# Shaping a minibinder against a nucleotidyl transferase domain

A tyrosine on a target helix stood out at this site, where a cluster of binder residues met both its ring and its backbone. The target was a polymerase nucleotidyl transferase domain-containing protein, and the binder a 65-residue design with two helices and a short tail. All structures and binding outcomes here were computed, not measured.

Target sequence: MFQDFVEELKQLNLPMGEYAIFGSGPLAVRGVRESQDIDLVVKDGLWQELSQKYAPEGRRIYVGNVEIYADWSPWTDTGFLVDSAEIIEGMPYVRLEYVQEWKAYLSRDKDKADLKLIEKYLSEGGR

Starting binder: SEEEERREEIRRARAHVALLAPEHDRQIGALQREYAANAGNRERQAEIIDQMRKIDQEVYAGPDF

In silico complex, binder last:
């Protein structure tokens, strides 16, 4: 369950303001669909700190079910994703509009399906 | 067991991403630099975005866990 992944993330004691939950997490916290992991966007300083503690695999760090990415193409500076994050149930989530932007860019079949789910959720009064 | 098969699928998906990660990073980095170098050429910049999209789609082709 996604909340089990959120508890796993909390155990890392990451500094607030230096990361946000991205990927499918903003959908999962809203009940739009299930997620099989928890993805983070992190600021450069936190990335460097985590890289010294955990062994990166390329531009990715895996800590159990927590997946941490150095960047999120096509964006070259992802700090705004963290700075504008919404606090939902005590945790920072990337704003749904940026999740939509990323999925529209990536445009896999599952991303198109997710965009339809988000549009339906919003049309029914979701936030 | 079914649970073992699911864990194995996750391991394979992560191995796929890890295998492609160095090439993915190199390709995306080069395209980002080329994008910046073509600030006055919107058509070339659109082509570069399409190229980045295809590379990202290949890396994330497996299950999203």
């Amino acid at each position: 369950m996604f909340q089990d992944f959120v508890e796993e993330l909390k155990q890392l004691n990451l500094p607030m303001g230096e990361y946000a939950i991205f990927g499918s997490g903003p959908l999962a916290v809203r009940g739009v669909r299930e997620s099989q992991d928890i993805d983070l966007v992190v600021k450069d300083g936190l990335w460097q700190e985590l890289s010294q503690k955990y062994a990166p695999e390329g531009r990715r760090i895996y800590v159990g079910n927590v997946e941490i990415y150095a960047d999120w193409s096509p964006w070259t500076d992802t700090g705004f994703l963290v700075d504008s994050a919404e606090i939902i149930e005590g945790m920072p989530y990337v704003r749904l509009e940026y999740v939509q932007e990323w999925k529209a860019y990536l445009s896999r079949d599952k991303d198109k399906a997710d965009l339809k789910l988000i549009e339906k959720y919003l049309s029914e009064g979701g936030r | 067991s079914e649970e073992e098969e699911r864990r194995e699928e996750i391991r394979r998906a992560r191995a796929h991403v890890a295998l492609l990660a160095p090439e993915h990073d190199r390709q995306i980095g080069a395209l980002q630099r080329e994008y910046a170098a073509n600030a006055g050429n919107r058509e070339r910049q659109a082509e570069i975005i399409d190229q980045m999209r295809k590379i990202d789609q290949e890396v994330y082709a497996g299950p999203d866990f």

That tyrosine, target Y105, met I49, M52, R53 and D56 of the binder's second helix. The first helix ran past target R59 and R60, while the tail lay by target R33, Q36 and K110. Each round began from the current lead, the best design so far.

## Across the helical face

In round 1, R53F/F65Y altered the second helix and tail, and the predicted complex was weaker. Binder R53 had hydrogen-bonded to target Y105, and binder F65 had rested against target Q36. The variant could not be placed reliably, and neither mutation could be blamed alone.

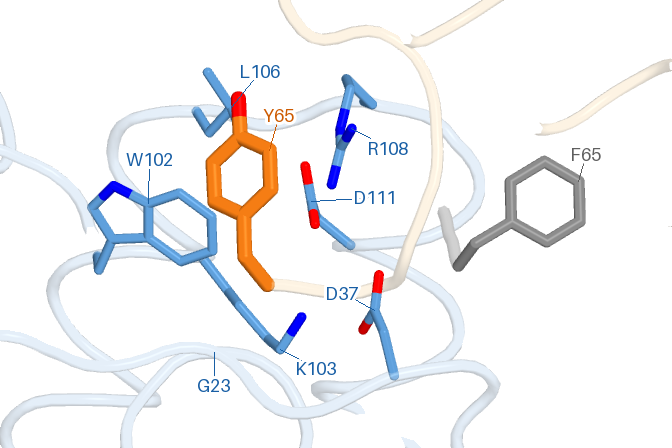
F65Y, overlaid on the earlier pose near target W102, K103 and L106, with the old side chain gray, the new one orange and target residues blue. Each close-up shows one of several predicted models, with close polar atoms joined by dashes; the text counts only contacts that most of the models share.

Following V17Q in round 2, predicted affinity increased. On the first helix, valine had leaned against target R60, whereas glutamine hydrogen-bonded to target Y62, a plausible source of the gain. V17Q was carried forward.

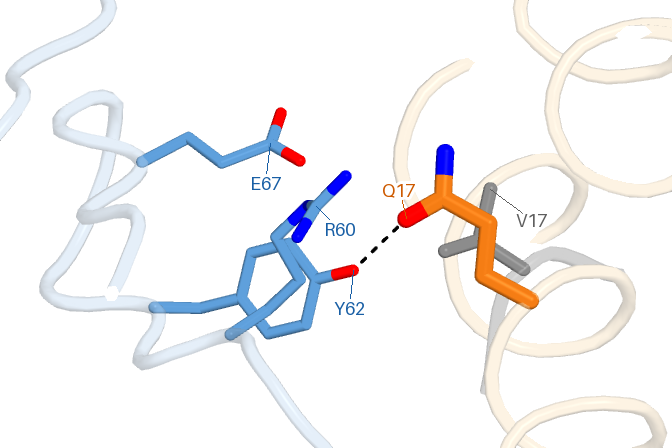
V17Q beside target R60, Y62 and E67.

The binder bearing Q57E in round 3 was predicted to stick far worse than the current lead, and its placement was uncertain. This second-helix glutamine had hydrogen-bonded to the backbone of target L106. Glutamate lacks the amide's hydrogen-bond donor, which may explain the loss.

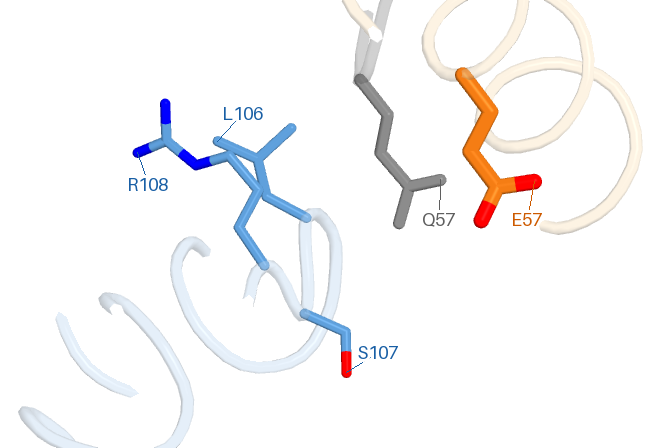
Q57E near target L106, S107 and R108.

Round 4 changed the first helix by A18L/Q32Y, and modelled binding was impaired. Leucine reached target E57 and Y62, while tyrosine traded glutamine's hydrogen bonds with target R59 and D71 for packing against P74 and W75. The binder shifted, and its D56 and Y60 lost hydrogen bonds, suggesting that the combined bulk disturbed the fit.

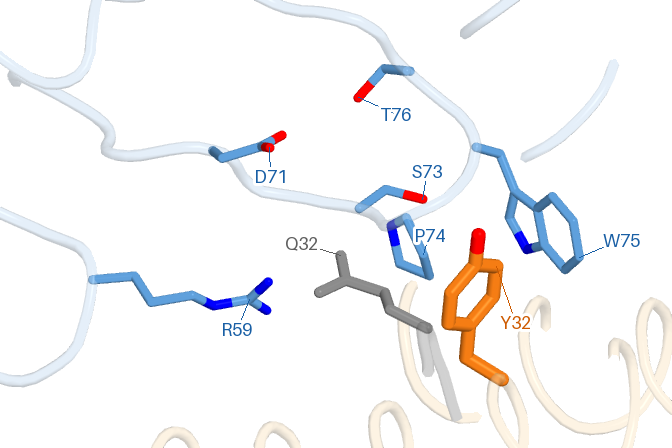
Q32Y among target R59, D71, P74 and W75.

## The tail and the patch around target Y105

When P63Q was introduced in round 5, the predicted complex was far tighter. This tail proline had made no lasting contact. Glutamine hydrogen-bonded to target D37, D39, E67 and Y69, and through its backbone to target R108. The polar side chain and a freer backbone may both have helped. P63Q joined the lead.

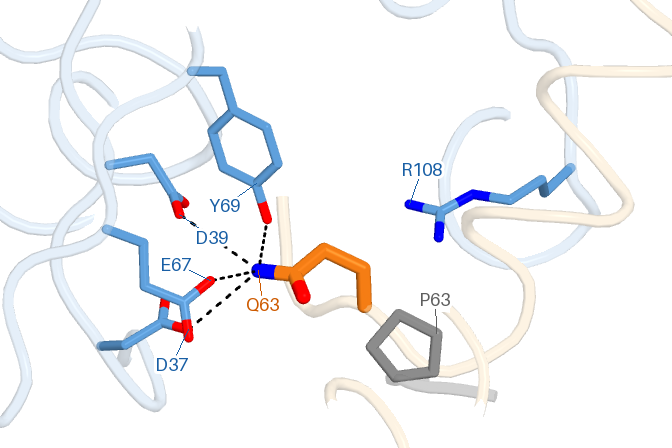
P63Q with target D37, D39, E67, Y69 and R108.

Computed affinity decreased following I49G in round 6. Isoleucine had nestled against target P74 and Y105, but glycine only grazed the tyrosine. Lost hydrophobic packing was a likely cause, and glycine may also have loosened the second helix.

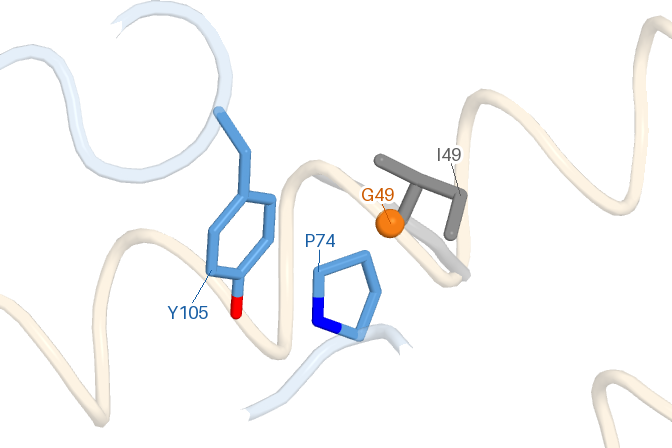
I49G facing target P74 and Y105.

## Along the helices, from target Q36 to Y105

In round 7, the binder bearing R6L was expected to hold less well than the current lead. Early in the first helix, arginine had touched target F5 and Q36 and hydrogen-bonded to N65 and the Q36 backbone. Leucine, shorter and nonpolar, kept only the Q36 packing.

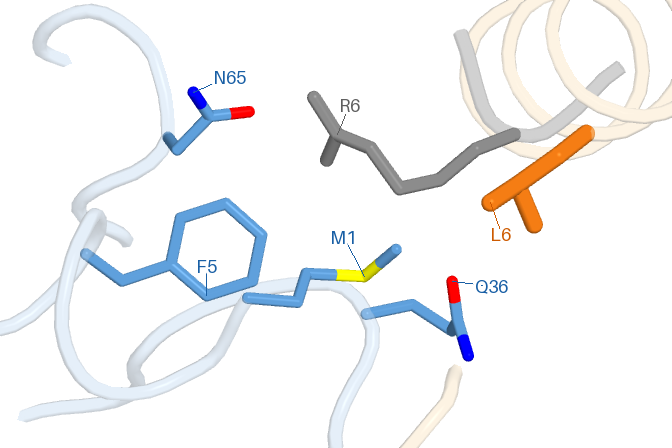
R6L near target F5, Q36 and N65.

Round 8 brought M52I to the second helix, and a large predicted impairment followed. Isoleucine still met target P74, but the backbone hydrogen bond to target Y105 disappeared, as did binder R53's bond to the Y105 backbone. Branching close to the main chain perhaps kept the helix from seating as it had with flexible methionine.

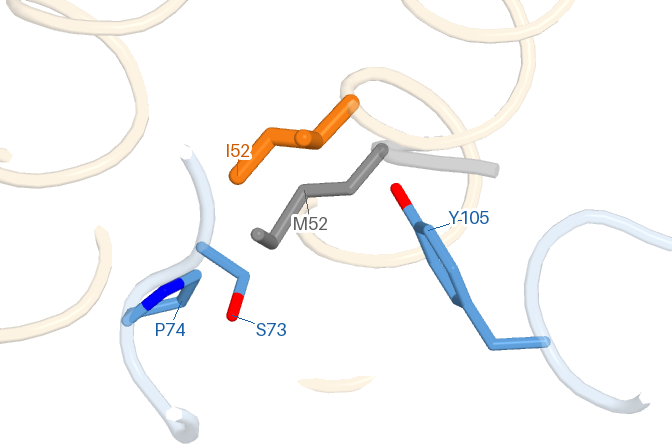
M52I beside target S73, P74 and Y105.

With H24Q in round 9, the modelled complex was about as tight as before, and the lead stayed. The first-helix histidine had hydrogen-bonded to target R60, while glutamine found no consistent partner. That bond therefore seemed dispensable.

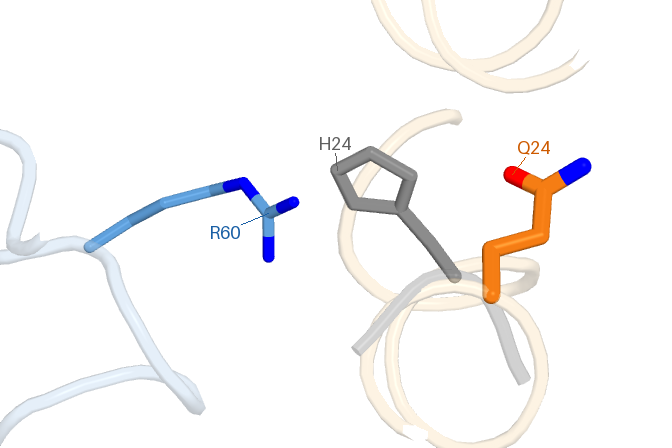
H24Q near target R60.

Following R6Y in round 10, predicted affinity fell below that of the current lead. Like leucine, tyrosine lay against target Q36 but lost the F5 contact and the hydrogen bonds. A ring and hydroxyl apparently could not stand in for arginine's flexible reach and donor groups.

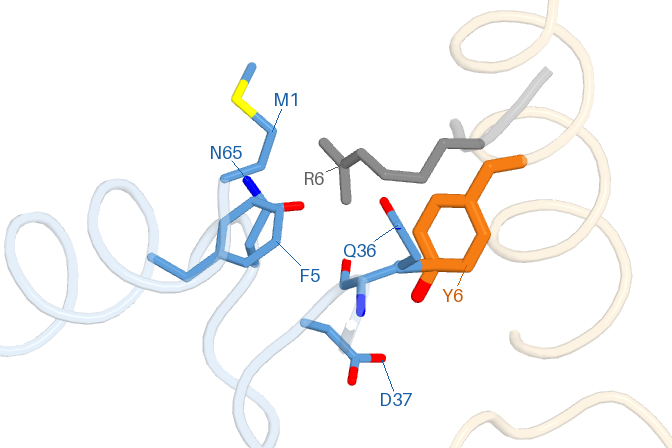
R6Y with target F5, Q36 and N65.

The binder bearing Q17V/R33E in round 11 was predicted to stick better than the current lead, and both first-helix mutations were kept. Restoring valine removed hydrogen bonds to target R60 and Y62 but preserved packing against R60. Binder position 33 had no stable target contact before or after. The contacts did not explain the gain, and neither mutation could take sole credit, especially as glutamine had beaten valine in an earlier background.

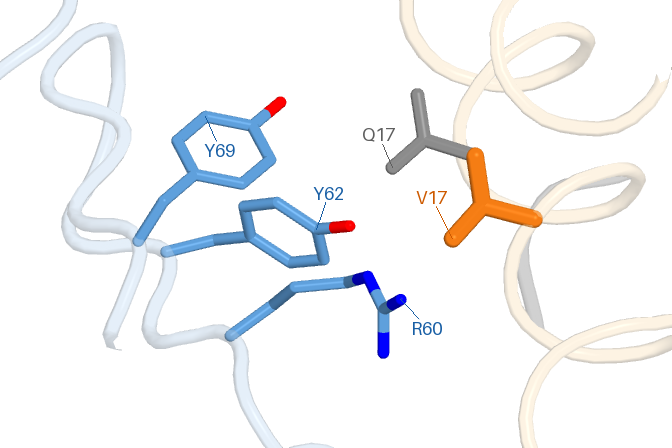
Q17V beside target R60, Y62 and Y69.

Round 12 changed the binder by R6Y/G62R, with essentially no net effect on computed binding, so the lead stood. Tyrosine again kept only the packing against target Q36. In the tail, arginine merely brushed target K110, as glycine had, although binder Q63 gained a backbone hydrogen bond to that lysine. G62R may have offset a cost of R6Y, but it was never tested alone and the lead had changed since round 10.

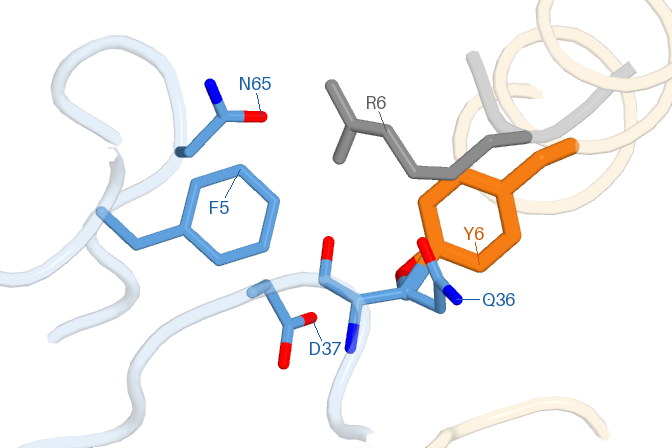
R6Y near target F5, Q36, D37 and N65.

## The target's strands and neighbouring aromatic residues

When R14L was introduced in round 13, the predicted complex was far weaker. This first-helix arginine had formed a salt bridge with target E67 and a hydrogen bond to the backbone of target G64. Leucine retained only the packing against target Y62, suggesting that the charged tip did much of the work.

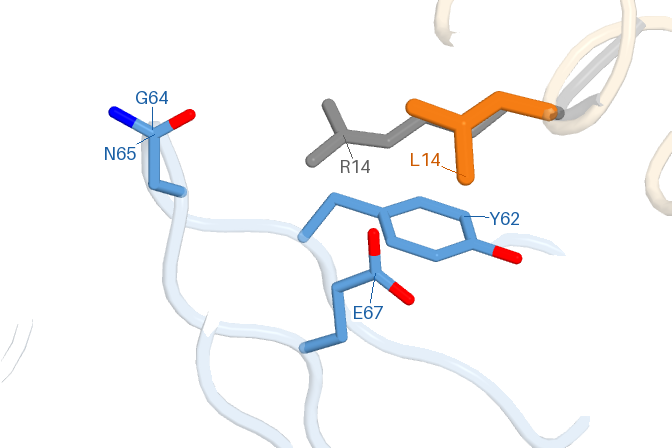
R14L among target Y62, G64 and E67.

Modelled affinity dropped sharply following F65D in round 14. In the current lead, the binder's terminal phenylalanine occupied a pocket formed by target D39, Y69, W72, W102 and L106. Aspartate gave up that packing for salt bridges with target K103 and R108, and sat near the like charges of target D111 and D114. The new ion pairs probably could not repay the lost burial and added repulsion.

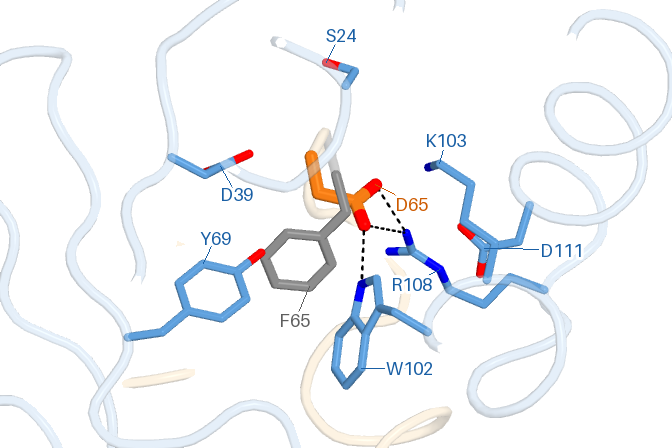
F65D with target Y69, W102, K103, R108 and D111.

In round 15, the binder bearing V17A was expected to stick worse than the current lead. Valine had pressed against target R60, whereas alanine only skimmed R60 and Y62. A methyl group seemed too short for a surface that both valine and glutamine could reach.

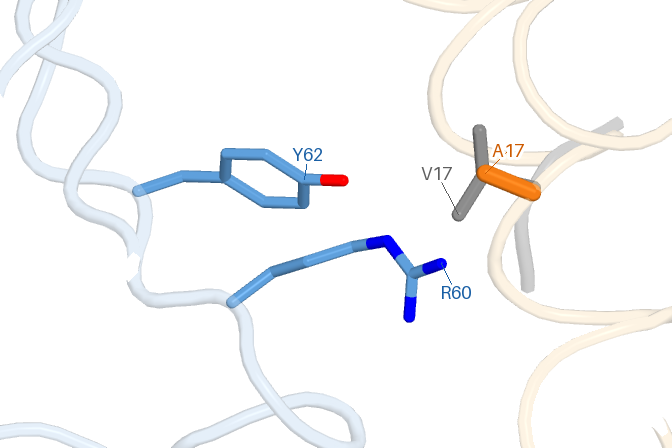
V17A facing target R60 and Y62.

Round 16 introduced F65Y alone, and predicted binding was greatly impaired. Tyrosine kept the backbone hydrogen bonds and added a bond to target R60, but lost contact with target W72 and L106. Meanwhile, binder V17, H24 and D25 lost their interactions with R60. The hydroxyl may have both unsettled the ring and drawn that arginine away from the first helix.

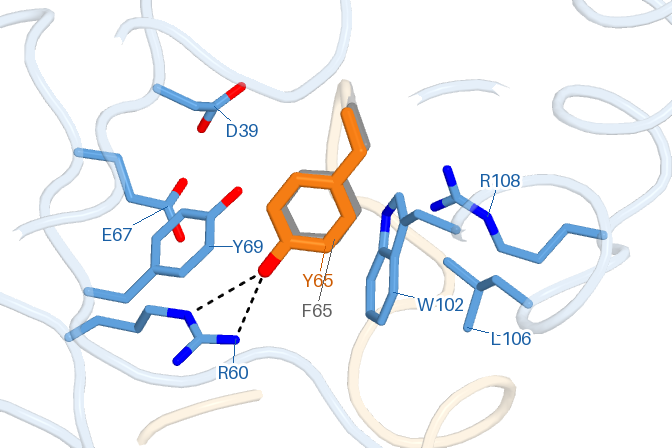
F65Y among target R60, Y69, W102 and L106.

## What this target wants from a binder

The best design came from round 11 and was predicted to bind far better than the start. It carried R33E/P63Q, with position 17 back at valine.

Final binder: SEEEERREEIRRARAHVALLAPEHDRQIGALQEEYAANAGNRERQAEIIDQMRKIDQEVYAGQDF

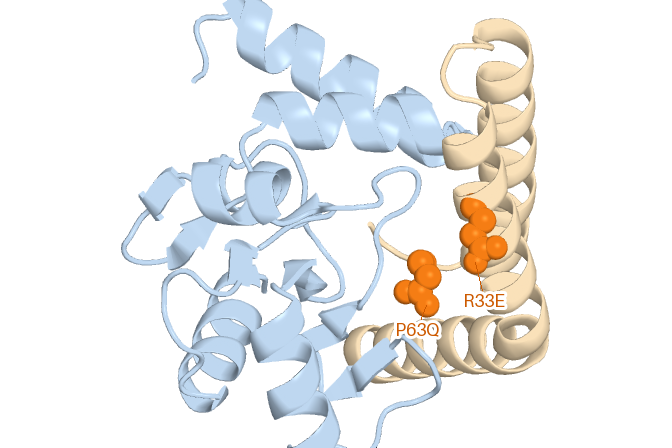
The final complex, with the target pale blue, the binder pale orange and the side chains changed by R33E/P63Q as orange spheres.

In the binder's tail, the predictions favored phenylalanine at 65 for the largely aromatic pocket, and glutamine over proline at 63. Only the backbone bond from binder Q63 to target R108 persisted in the final model, so its benefit may have owed much to main-chain geometry.

On the first helix, they favored arginine at 14 for target E67 and G64 and, less firmly, arginine at 6 for target Q36 and N65. Position 17 did better with more reach than alanine, while 24 tolerated glutamine. On the second helix, they favored hydrophobic I49 and unbranched M52 against target P74 and Y105, with a neutral amide at 57 for the target L106 backbone.

The predictions argued against an acid at binder 57 or 65, a hydroxyl on the terminal ring, leucine in place of those arginines, smaller side chains at 17 or 49, and added bulk at 18 and 32 together.